Designing a nanobody against a GFA family protein

The surface this nanobody covers is made of strands, loops and a short stretch of helix on its target, a GFA family protein from Minwuia. Nothing here was measured: both the structures and the effects on binding are computed predictions.

Target sequence: MKVLEGGCLCGAVRYRLFAAPSAVFYCHCRMCQKHAGGPFLAFLTLAADAVQWAGEPAVWRSSDIAVRAHCGACGTPLYWQGDDLKDEFDIALATLDEPDAFPPREHLWTESARAWPVIEDGLPRHARERDGSG

Starting binder: EVQLVESGGGLVQAGGSLRLSCAASGRLFSRYVMGWFRQAPGKERTFVARITRSGGSTYYADSVKGRFTISRDNAKNTVYLQMNSLKPEDTAIYYCAAYVISHDDSYTYYWGQGTQVTVSS

The predicted pose of the binder on its target:
């Protein structure tokens, strides 16, 4: 597997990925919209032991059950992590140096999607989290 | 959808042990955090234990820590609760739960039917 790299806009926080993601998705939930300042945030899910960080993300506790991380210098959103899922990172897809390496395969939280971006990609759409039917 | 079936409940004397099992249907068992909750008579359902999707981390309510152990076997789609040193206050209906934490910082829960545990003094 090719080692992929990414990082924040200013370069203060970098990462290397040593495995393929187990999921790649758009999230349309309101929290992801606000964290990114955009209509959605796209993620790739990596096993935590397959991600090597250089520089330290600034971590913000977004609720009693999860954190969101960003670059403390430039503000770039970097990852989401649930407290019950500390063996994984959901890393912001567009922070890859090669952002097209893993195109999204599904949409989550479409019940909260904005009406103004038009996305007609034929991918599976979930009103909320994945229910396992597909 | 995931369906959950608990077993292993029953009557046991204080100080005894029981092992609860929860069999899950569906092909996505490994995507769920699994947990156990309990509801004593006249009380609200309360958290007992949970285990991450991979089984790498476990978490317990203070009232059961050191006495109860949660584990999972993803090959068998089964989660277990080993209950040792049982006390009368452990008497409750025990529910298996499968749940997903989501990017809106919420949980979606799927529940089993429950199995009764009664600890006599």
């Amino acid at each position: 597997m090719k080692v992929l790299e990414g990082g924040c806009l200013c370069g203060a926080v970098r990462y290397r990925l040593f495995a393929a993601p187990s999921a790649v998705f758009y999230c349309h939930c309101r929290m992801c919209q606000k964290h990114a300042g955009g209509p959605f945030l796209a993620f790739l899910t990596l096993a935590a032991d397959a991600v090597q960080w250089a520089g330290e993300p600034a971590v913000w506790r977004s609720s009693d059950i999860a954190v969101r991380a960003h670059c403390g210098a430039c503000g770039t959103p970097l990852y989401w992590q649930g407290d019950d899922l500390k063996d994984e990172f959901d890393i912001a897809l567009a922070t890859l140096d090669e952002p097209d390496a893993f195109p999204p395969r599904e949409h989550l939280w479409t019940e909260s999607a904005r009406a103004w971006p038009v996305i007609e990609d034929g991918l599976p759409r979930h009103a909320r989290e994945r229910d396992g039917s597909g | 959808e995931v369906q959950l079936v608990e077993s292993g409940g029953g009557l046991v004397q204080a100080g005894g042990s029981l092992r609860l099992s929860c069999a899950a249907s569906g092909r996505l068992f490994s995507r769920y955090v699994m947990g156990w909750f309990r509801q004593a008579p006249g009380k609200e359902r309360t958290f007992v234990a949970r285990i991450t999707r991979s089984g790498g981390s476990t978490y317990y309510a203070d009232s059961v820590k050191g006495r109860f152990t949660i584990s999972r076997d993803n090959a068998k789609n089964t989660v277990y609760l080993q209950m040792n040193s049982l006390k009368p206050e452990d008497t409750a209906i025990y529910y298996c739960a499968a749940y997903v934490i989501s990017h809106d910082d919420s949980y979606t829960y799927y529940w089993g039917q429950g199995t009764q545990v009664t600890v006599s003094s």

Residues are numbered sequentially along each chain, without an antibody numbering scheme. Every change is made in the binder, and each design is compared with the reference, the best design so far, beginning with the starting binder.

1. Problem: Binder Gly55, in CDR2, has no lasting contact with the target. Is the interaction likely to be reinforced by G55Y? Solution: Yes, likely reinforced, and greatly. Tyr55 lies against target Leu46, Ala47, Asp87 and Glu88, and hydrogen bonds to Ser22 and the backbone of Ala47. A ring with a polar tip probably suits this mixed patch, which glycine cannot reach. This design becomes the reference.

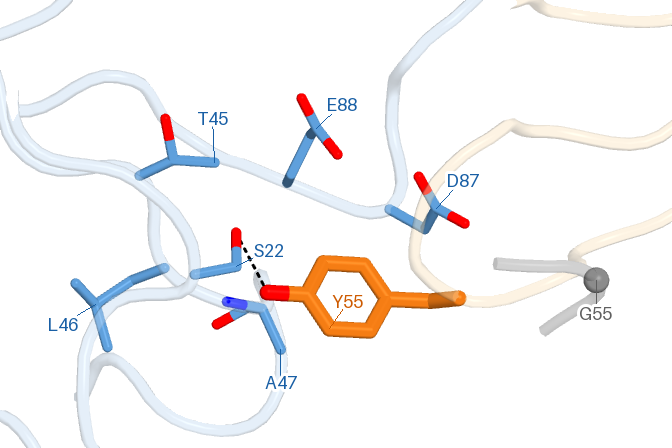
G55Y near target Ser22, Leu46, Ala47, Asp87 and Glu88, with the old binder laid onto the new pose, the old residue gray, the new one orange and the target's residues blue. Dashes in these pictures mark polar contacts in a single prediction; the text follows the consensus of the predictions, so the two can differ.

2. Problem: In CDR3, binder His103 nestles among target Phe25, Cys27, Cys32, Phe43 and Trp80 and hydrogen bonds to Asp90, while binder Ser106 only grazes Ile65. Would H103R with S106Y be expected to raise or lower binding? Solution: Lower it sharply, most likely. The binder can no longer be placed reliably on the target. Arginine may be too long for the histidine's pocket, but the bulk of Tyr106 could also be responsible.

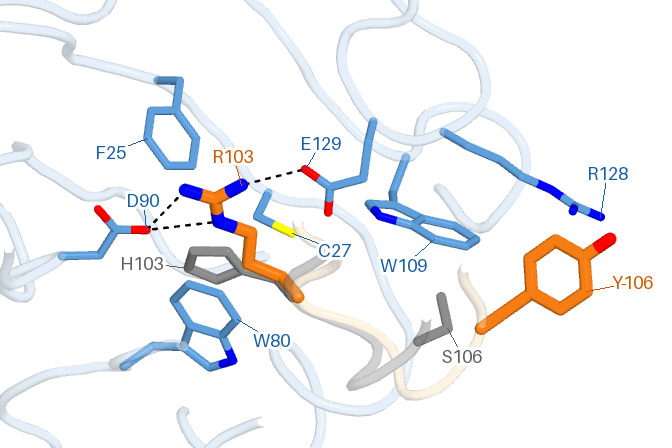
H103R and S106Y, with target Phe25, Cys27, Trp80, Asp90 and Trp109.

3. Problem: Binder Tyr55 spans the target patch from Ser22 and Ala47 to Asp87 and Glu88. Is predicted binding lower or higher after Y55D? Solution: Much lower. Asp55 holds no contact, and binder Leu28 and Tyr32 lose target Asp131. Aspartate is probably too short to replace the ring, and its charge is poorly matched to the acidic residues there.

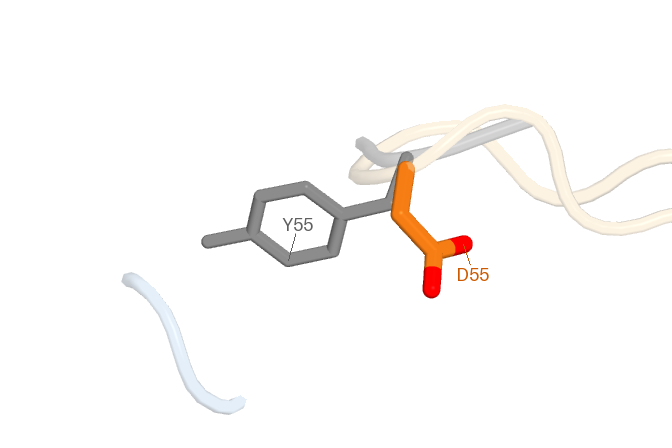
Y55D, with the old binder laid onto the new pose and no target residue near enough to draw.

4. Problem: Binder Arg50, in CDR2, forms a salt bridge with target Asp84. Is the interaction likely to be reinforced by R50W? Solution: No, likely undermined, and severely. Trp50 finds no stable partner, and binder Val33 loses target Leu85. The aspartate seems to need a flexible, positive side chain, which a rigid neutral ring cannot imitate.

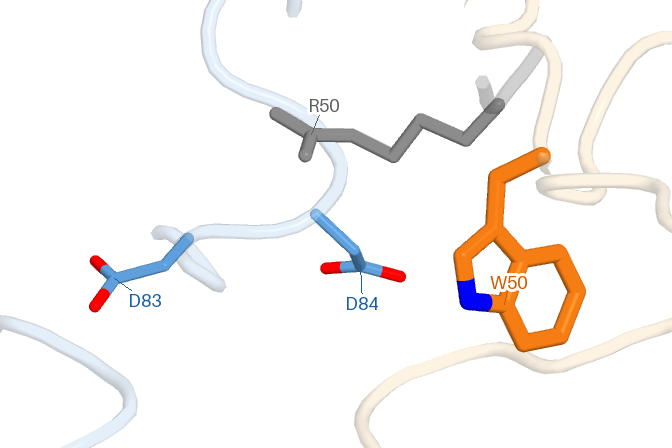
R50W beside target Asp83 and Asp84.

5. Problem: Binder Tyr55 covers target Leu46 and Ala47, and binder Tyr99, in CDR3, rests on Asp84 and hydrogen bonds to it. Would Y55G with Y99G be expected to raise or lower binding? Solution: Lower it a great deal, most likely. Neither glycine keeps a hold on the target. Undoing the gain of design 1 could explain much of this, so the worth of Tyr99 remains uncertain.

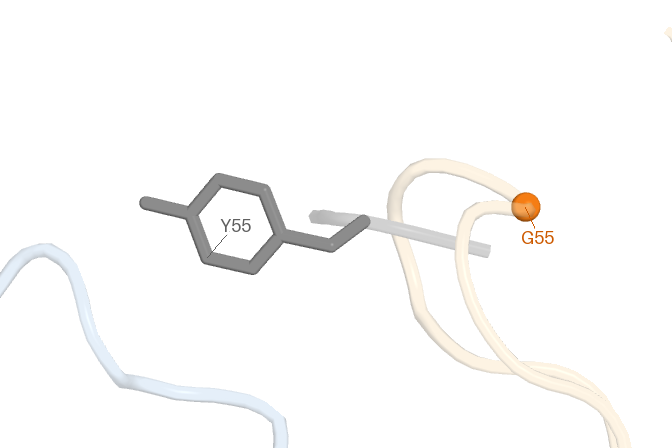
Y55G, with the old binder laid onto the new pose and no target residue within drawing range.

6. Problem: Binder Ile101, in CDR3, sits against target Ile65, Trp80, Gly82 and Leu85, while binder Tyr55 bonds to Ser22 and Ala47. Is predicted binding lower or higher after Y55G with I101V? Solution: Far lower. Val101 keeps the same neighbours, whereas Gly55 gives up the whole tyrosine patch. The missing ring is the likelier cause.

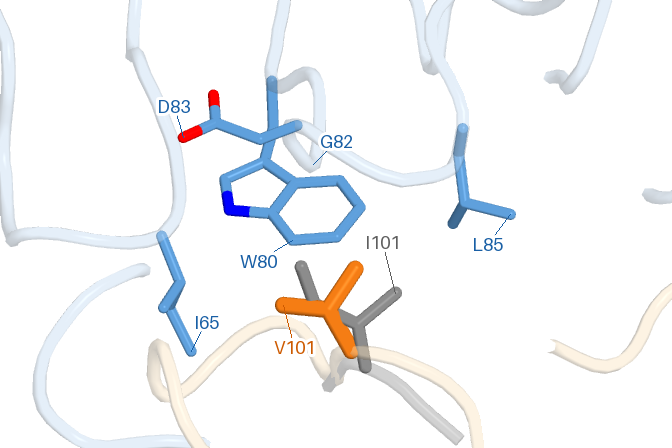
I101V among target Ile65, Trp80, Gly82 and Leu85.

7. Problem: Binder Leu28, in CDR1, leans on Asp131 in the target's C-terminal tail. Is the interaction likely to be reinforced by L28R? Solution: No, likely undermined. Arg28 only brushes target His126, Asp131 and Gly132, forming no salt bridge. An opposite charge nearby apparently does not make up for lost packing when the side chain fails to settle.

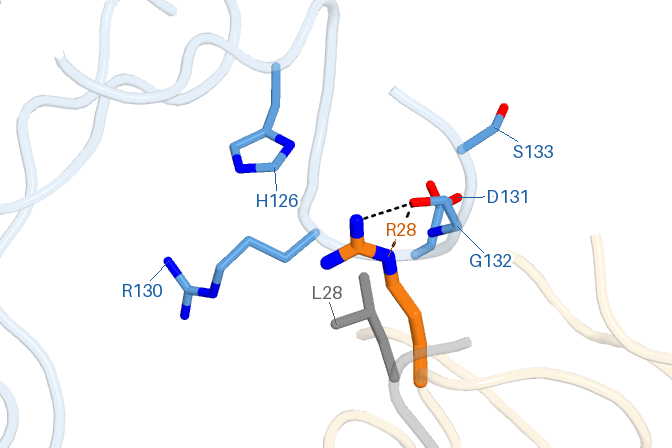
L28R near target His126, Arg130, Asp131 and Gly132.

8. Problem: Binder Arg50 pairs with target Asp84, and binder Ile101 touches Ile65, Trp80, Gly82 and Leu85. Would R50N with I101V be expected to raise or lower binding? Solution: Lower it, most likely. Asn50 hydrogen bonds to Asp84 without the charge pairing, and Val101 retains only Trp80 and Leu85. The lost salt bridge is a plausible cause, in line with design 4, though the two changes are not separated.

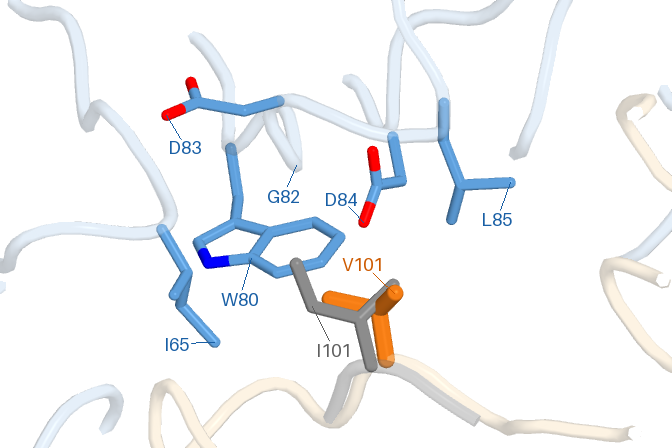
I101V with target Ile65, Trp80, Gly82, Asp84 and Leu85.

9. Problem: Binder Tyr55 fills the patch around target Ala47, and binder Tyr107, in CDR3, contacts Ile65 and hydrogen bonds to Asp84. Is predicted binding lower or higher after Y55N with Y107W? Solution: Lower by a wide margin. Asn55 scarcely reaches target Asp87, and Trp107 keeps its packing but loses the hydrogen bond. Either loss may count, but a small neutral amide seems unable to stand in for Tyr55.

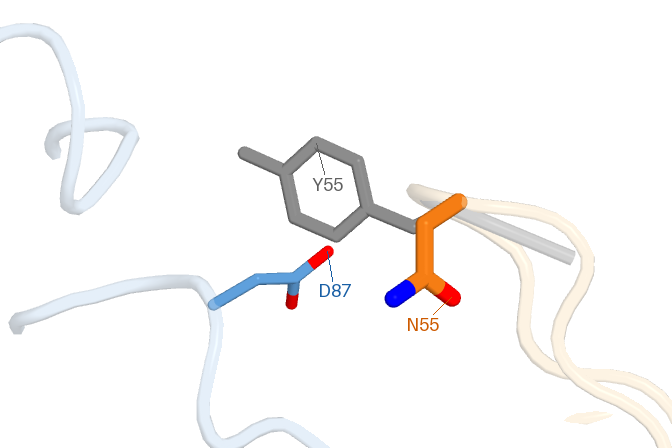
Y55N near target Asp87, with the old binder laid onto the new pose.

10. Problem: Binder Val33, in CDR1, touches target Leu85, and binder Tyr55 lies along Leu46, Ala47, Asp87 and Glu88. Is the interaction likely to be reinforced by V33Y with Y55H? Solution: No, likely undermined, and heavily. No dependable model of the complex emerges, so there are no new contacts to interpret. Tyr33 might crowd the interface, or histidine might lack the reach of Tyr55.

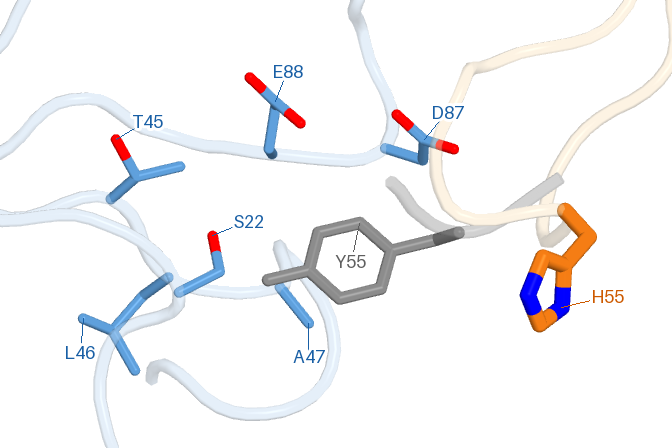
Y55H laid onto the reference's pose, with target Ser22, Leu46, Ala47, Asp87 and Glu88.

11. Problem: Binder Arg50 and Tyr107 both hold target Asp84, by a salt bridge and a hydrogen bond respectively. Would R50L with Y107R be expected to raise or lower binding? Solution: Lower it, most likely. Leu50 hardly meets Asp84, while Arg107 takes over the salt bridge and still touches target Ile65. Supplying the charge from another position apparently does not replace the original pair, perhaps because binder Val33 and Thr52 also lose target Leu85.

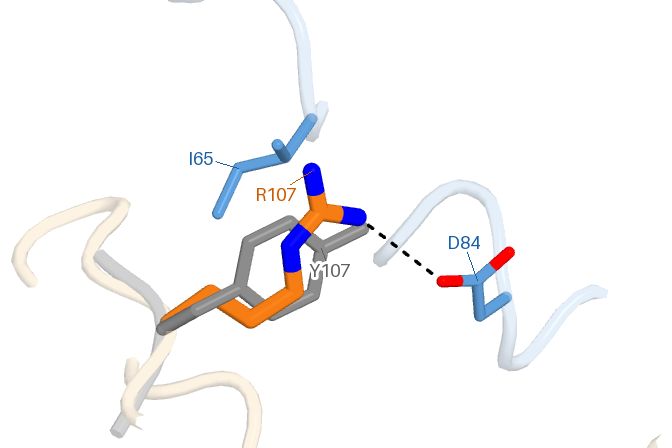
Y107R beside target Ile65 and Asp84.

12. Problem: Binder Ser106 has only a glancing contact with target Ile65. Is predicted binding lower or higher after S106G? Solution: Lower. Gly106 is just as marginal, so its own contacts do not explain the result. Binder Ser102 and Tyr110 lose hydrogen bonds to target Trp109 and Asp131, which may mean that glycine loosens CDR3.

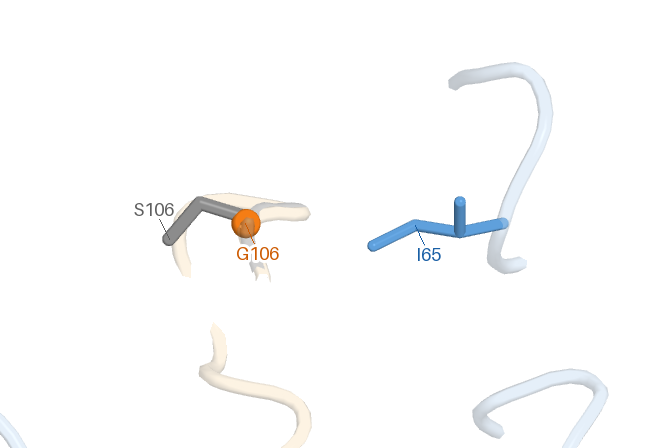
S106G near target Ile65.

13. Problem: Binder Arg53, in CDR2, touches target Leu85 and pairs with Glu88, but lies near the like charge of Arg130. Binder Asp104, in CDR3, contacts target Cys29 and Trp109. Is the interaction likely to be reinforced by R53W with D104M? Solution: Yes, likely reinforced. Trp53 makes no lasting contact, while Met104 keeps the old partners and adds target Arg30 and Met31. Binder Arg31 gains a salt bridge with target Asp90. Better nonpolar packing and relief of charge repulsion are both plausible, and neither change can be credited alone. Both enter the reference.

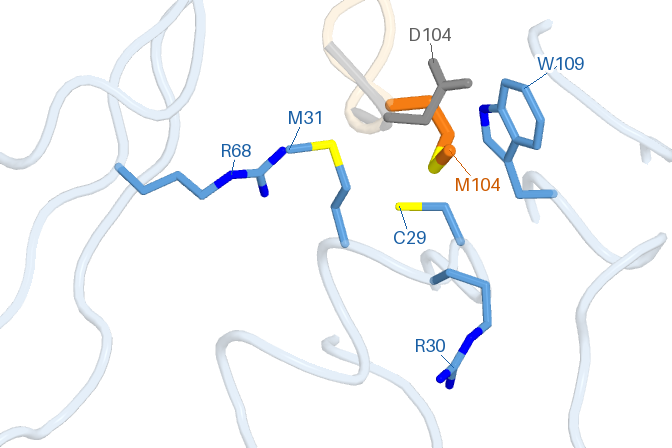
D104M among target Cys29, Arg30, Met31 and Trp109.

14. Problem: In the new reference, binder Tyr32, in CDR1, hydrogen bonds to the backbone of target Gly132. Would Y32P be expected to raise or lower binding? Solution: Lower it, most likely. Pro32 has no regular contact, and binder Tyr110 loses its bond to the backbone of target Asp131. Proline cannot donate a hydrogen bond and may reshape the loop, probably weakening the hold on the tail.

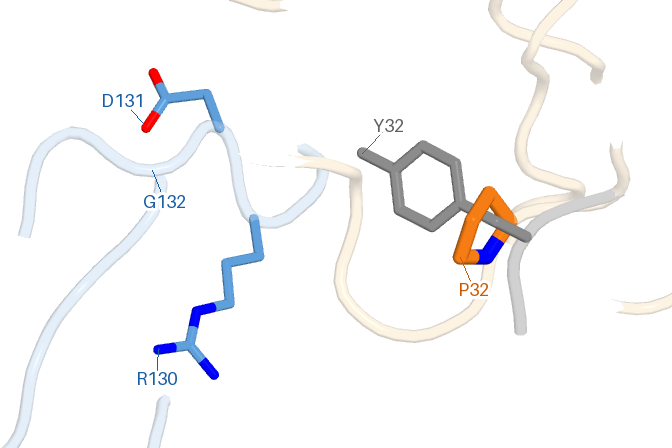
Y32P with target Arg130, Asp131 and Gly132.

15. Problem: Binder Tyr32 and, in CDR3, Tyr110 hydrogen bond to the target's backbone at Gly132 and Asp131 respectively. Is predicted binding lower or higher after Y32Q with Y110A? Solution: Lower. Gln32 only skims target Leu85, and Ala110 is out of contact. The tail seems to favor the reach of tyrosine, although the share of each change is unknown.

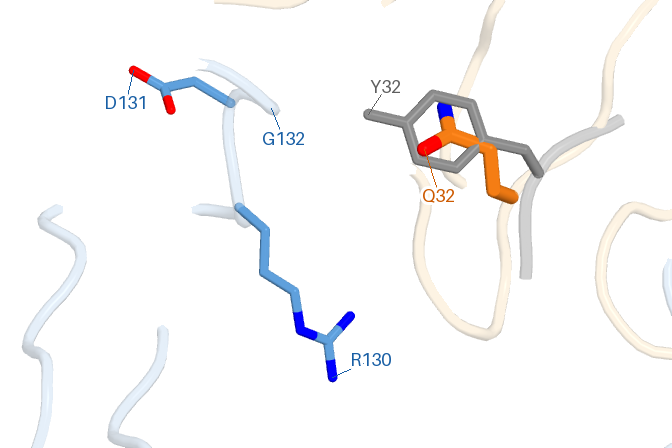
Y32Q with target Arg130, Asp131 and Gly132.

16. Problem: Binder Ile101 now lies against target Ile65, Trp80 and Gly82, while binder Ser106 is at the fringe of Ile65 and Trp109. Is the interaction likely to be reinforced by I101V with S106E? Solution: Yes, likely reinforced. Val101 rests on target Trp80 and Leu85, and Glu106 stays peripheral. Binder Arg31 gains target Trp80, and binder Tyr55 regains its bond to Ser22. A subtle reseating may be responsible, but the contacts offer no clear explanation, and neither change is tried alone. Both are kept.

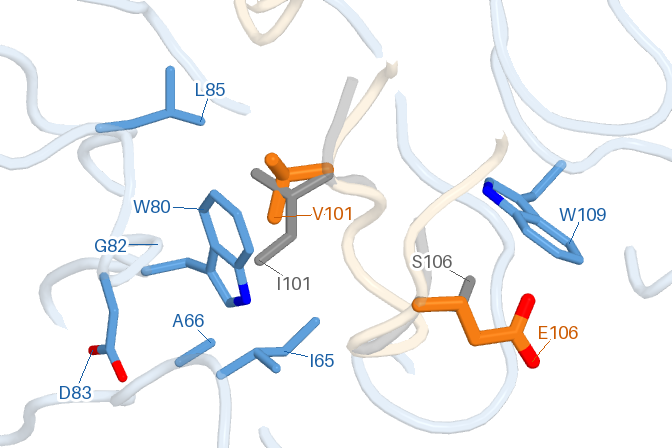
I101V and S106E, with target Ile65, Trp80, Gly82, Leu85 and Trp109.

Design 16 is the best overall, carrying R53W, G55Y, I101V, D104M and S106E. It is predicted to bind far better than the starting binder, and its interface is modelled with confidence.

Final binder: EVQLVESGGGLVQAGGSLRLSCAASGRLFSRYVMGWFRQAPGKERTFVARITWSYGSTYYADSVKGRFTISRDNAKNTVYLQMNSLKPEDTAIYYCAAYVVSHMDEYTYYWGQGTQVTVSS

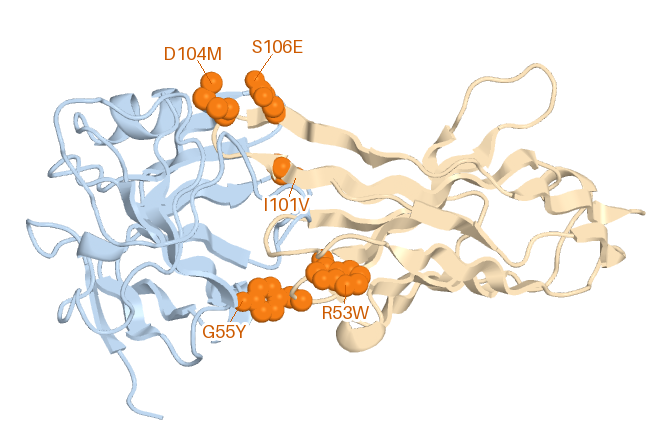
The whole final complex, with the target pale blue, the binder pale orange and the side chains that differ from the start as orange spheres.

What does this target want from a binder? The predictions favor tyrosine at binder position 55, long enough to cover target Leu46 and Ala47 and to hydrogen bond at its tip. They also favor arginine at 50, joined by the hydroxyls of binder Tyr99 and Tyr107 around target Asp84. Every design that replaces Tyr55 or Arg50 fares worse.

In the models, the centre of the interface belongs to CDR3. Binder His103 occupies the aromatic and cysteine-lined pocket beside target Asp90. Binder Asp105, which is never varied, pairs with target Arg68 and bonds to Ser62, Ser63 and Trp80. A branched nonpolar residue at binder position 101 suits target Trp80, and methionine at 104 fits against Met31 and Trp109, though the support for Val101 and Met104 comes only from paired changes. At the edge, binder Tyr32 appears useful for holding the backbone of the target's tail.

The predictions argue against small or acidic residues at binder position 55, uncharged ones at 50, arginine at 28, proline at 32 and glycine at 106. They also warn against the pairs H103R with S106Y and V33Y with Y55H, each of which leaves the binder without a reliable place on the target.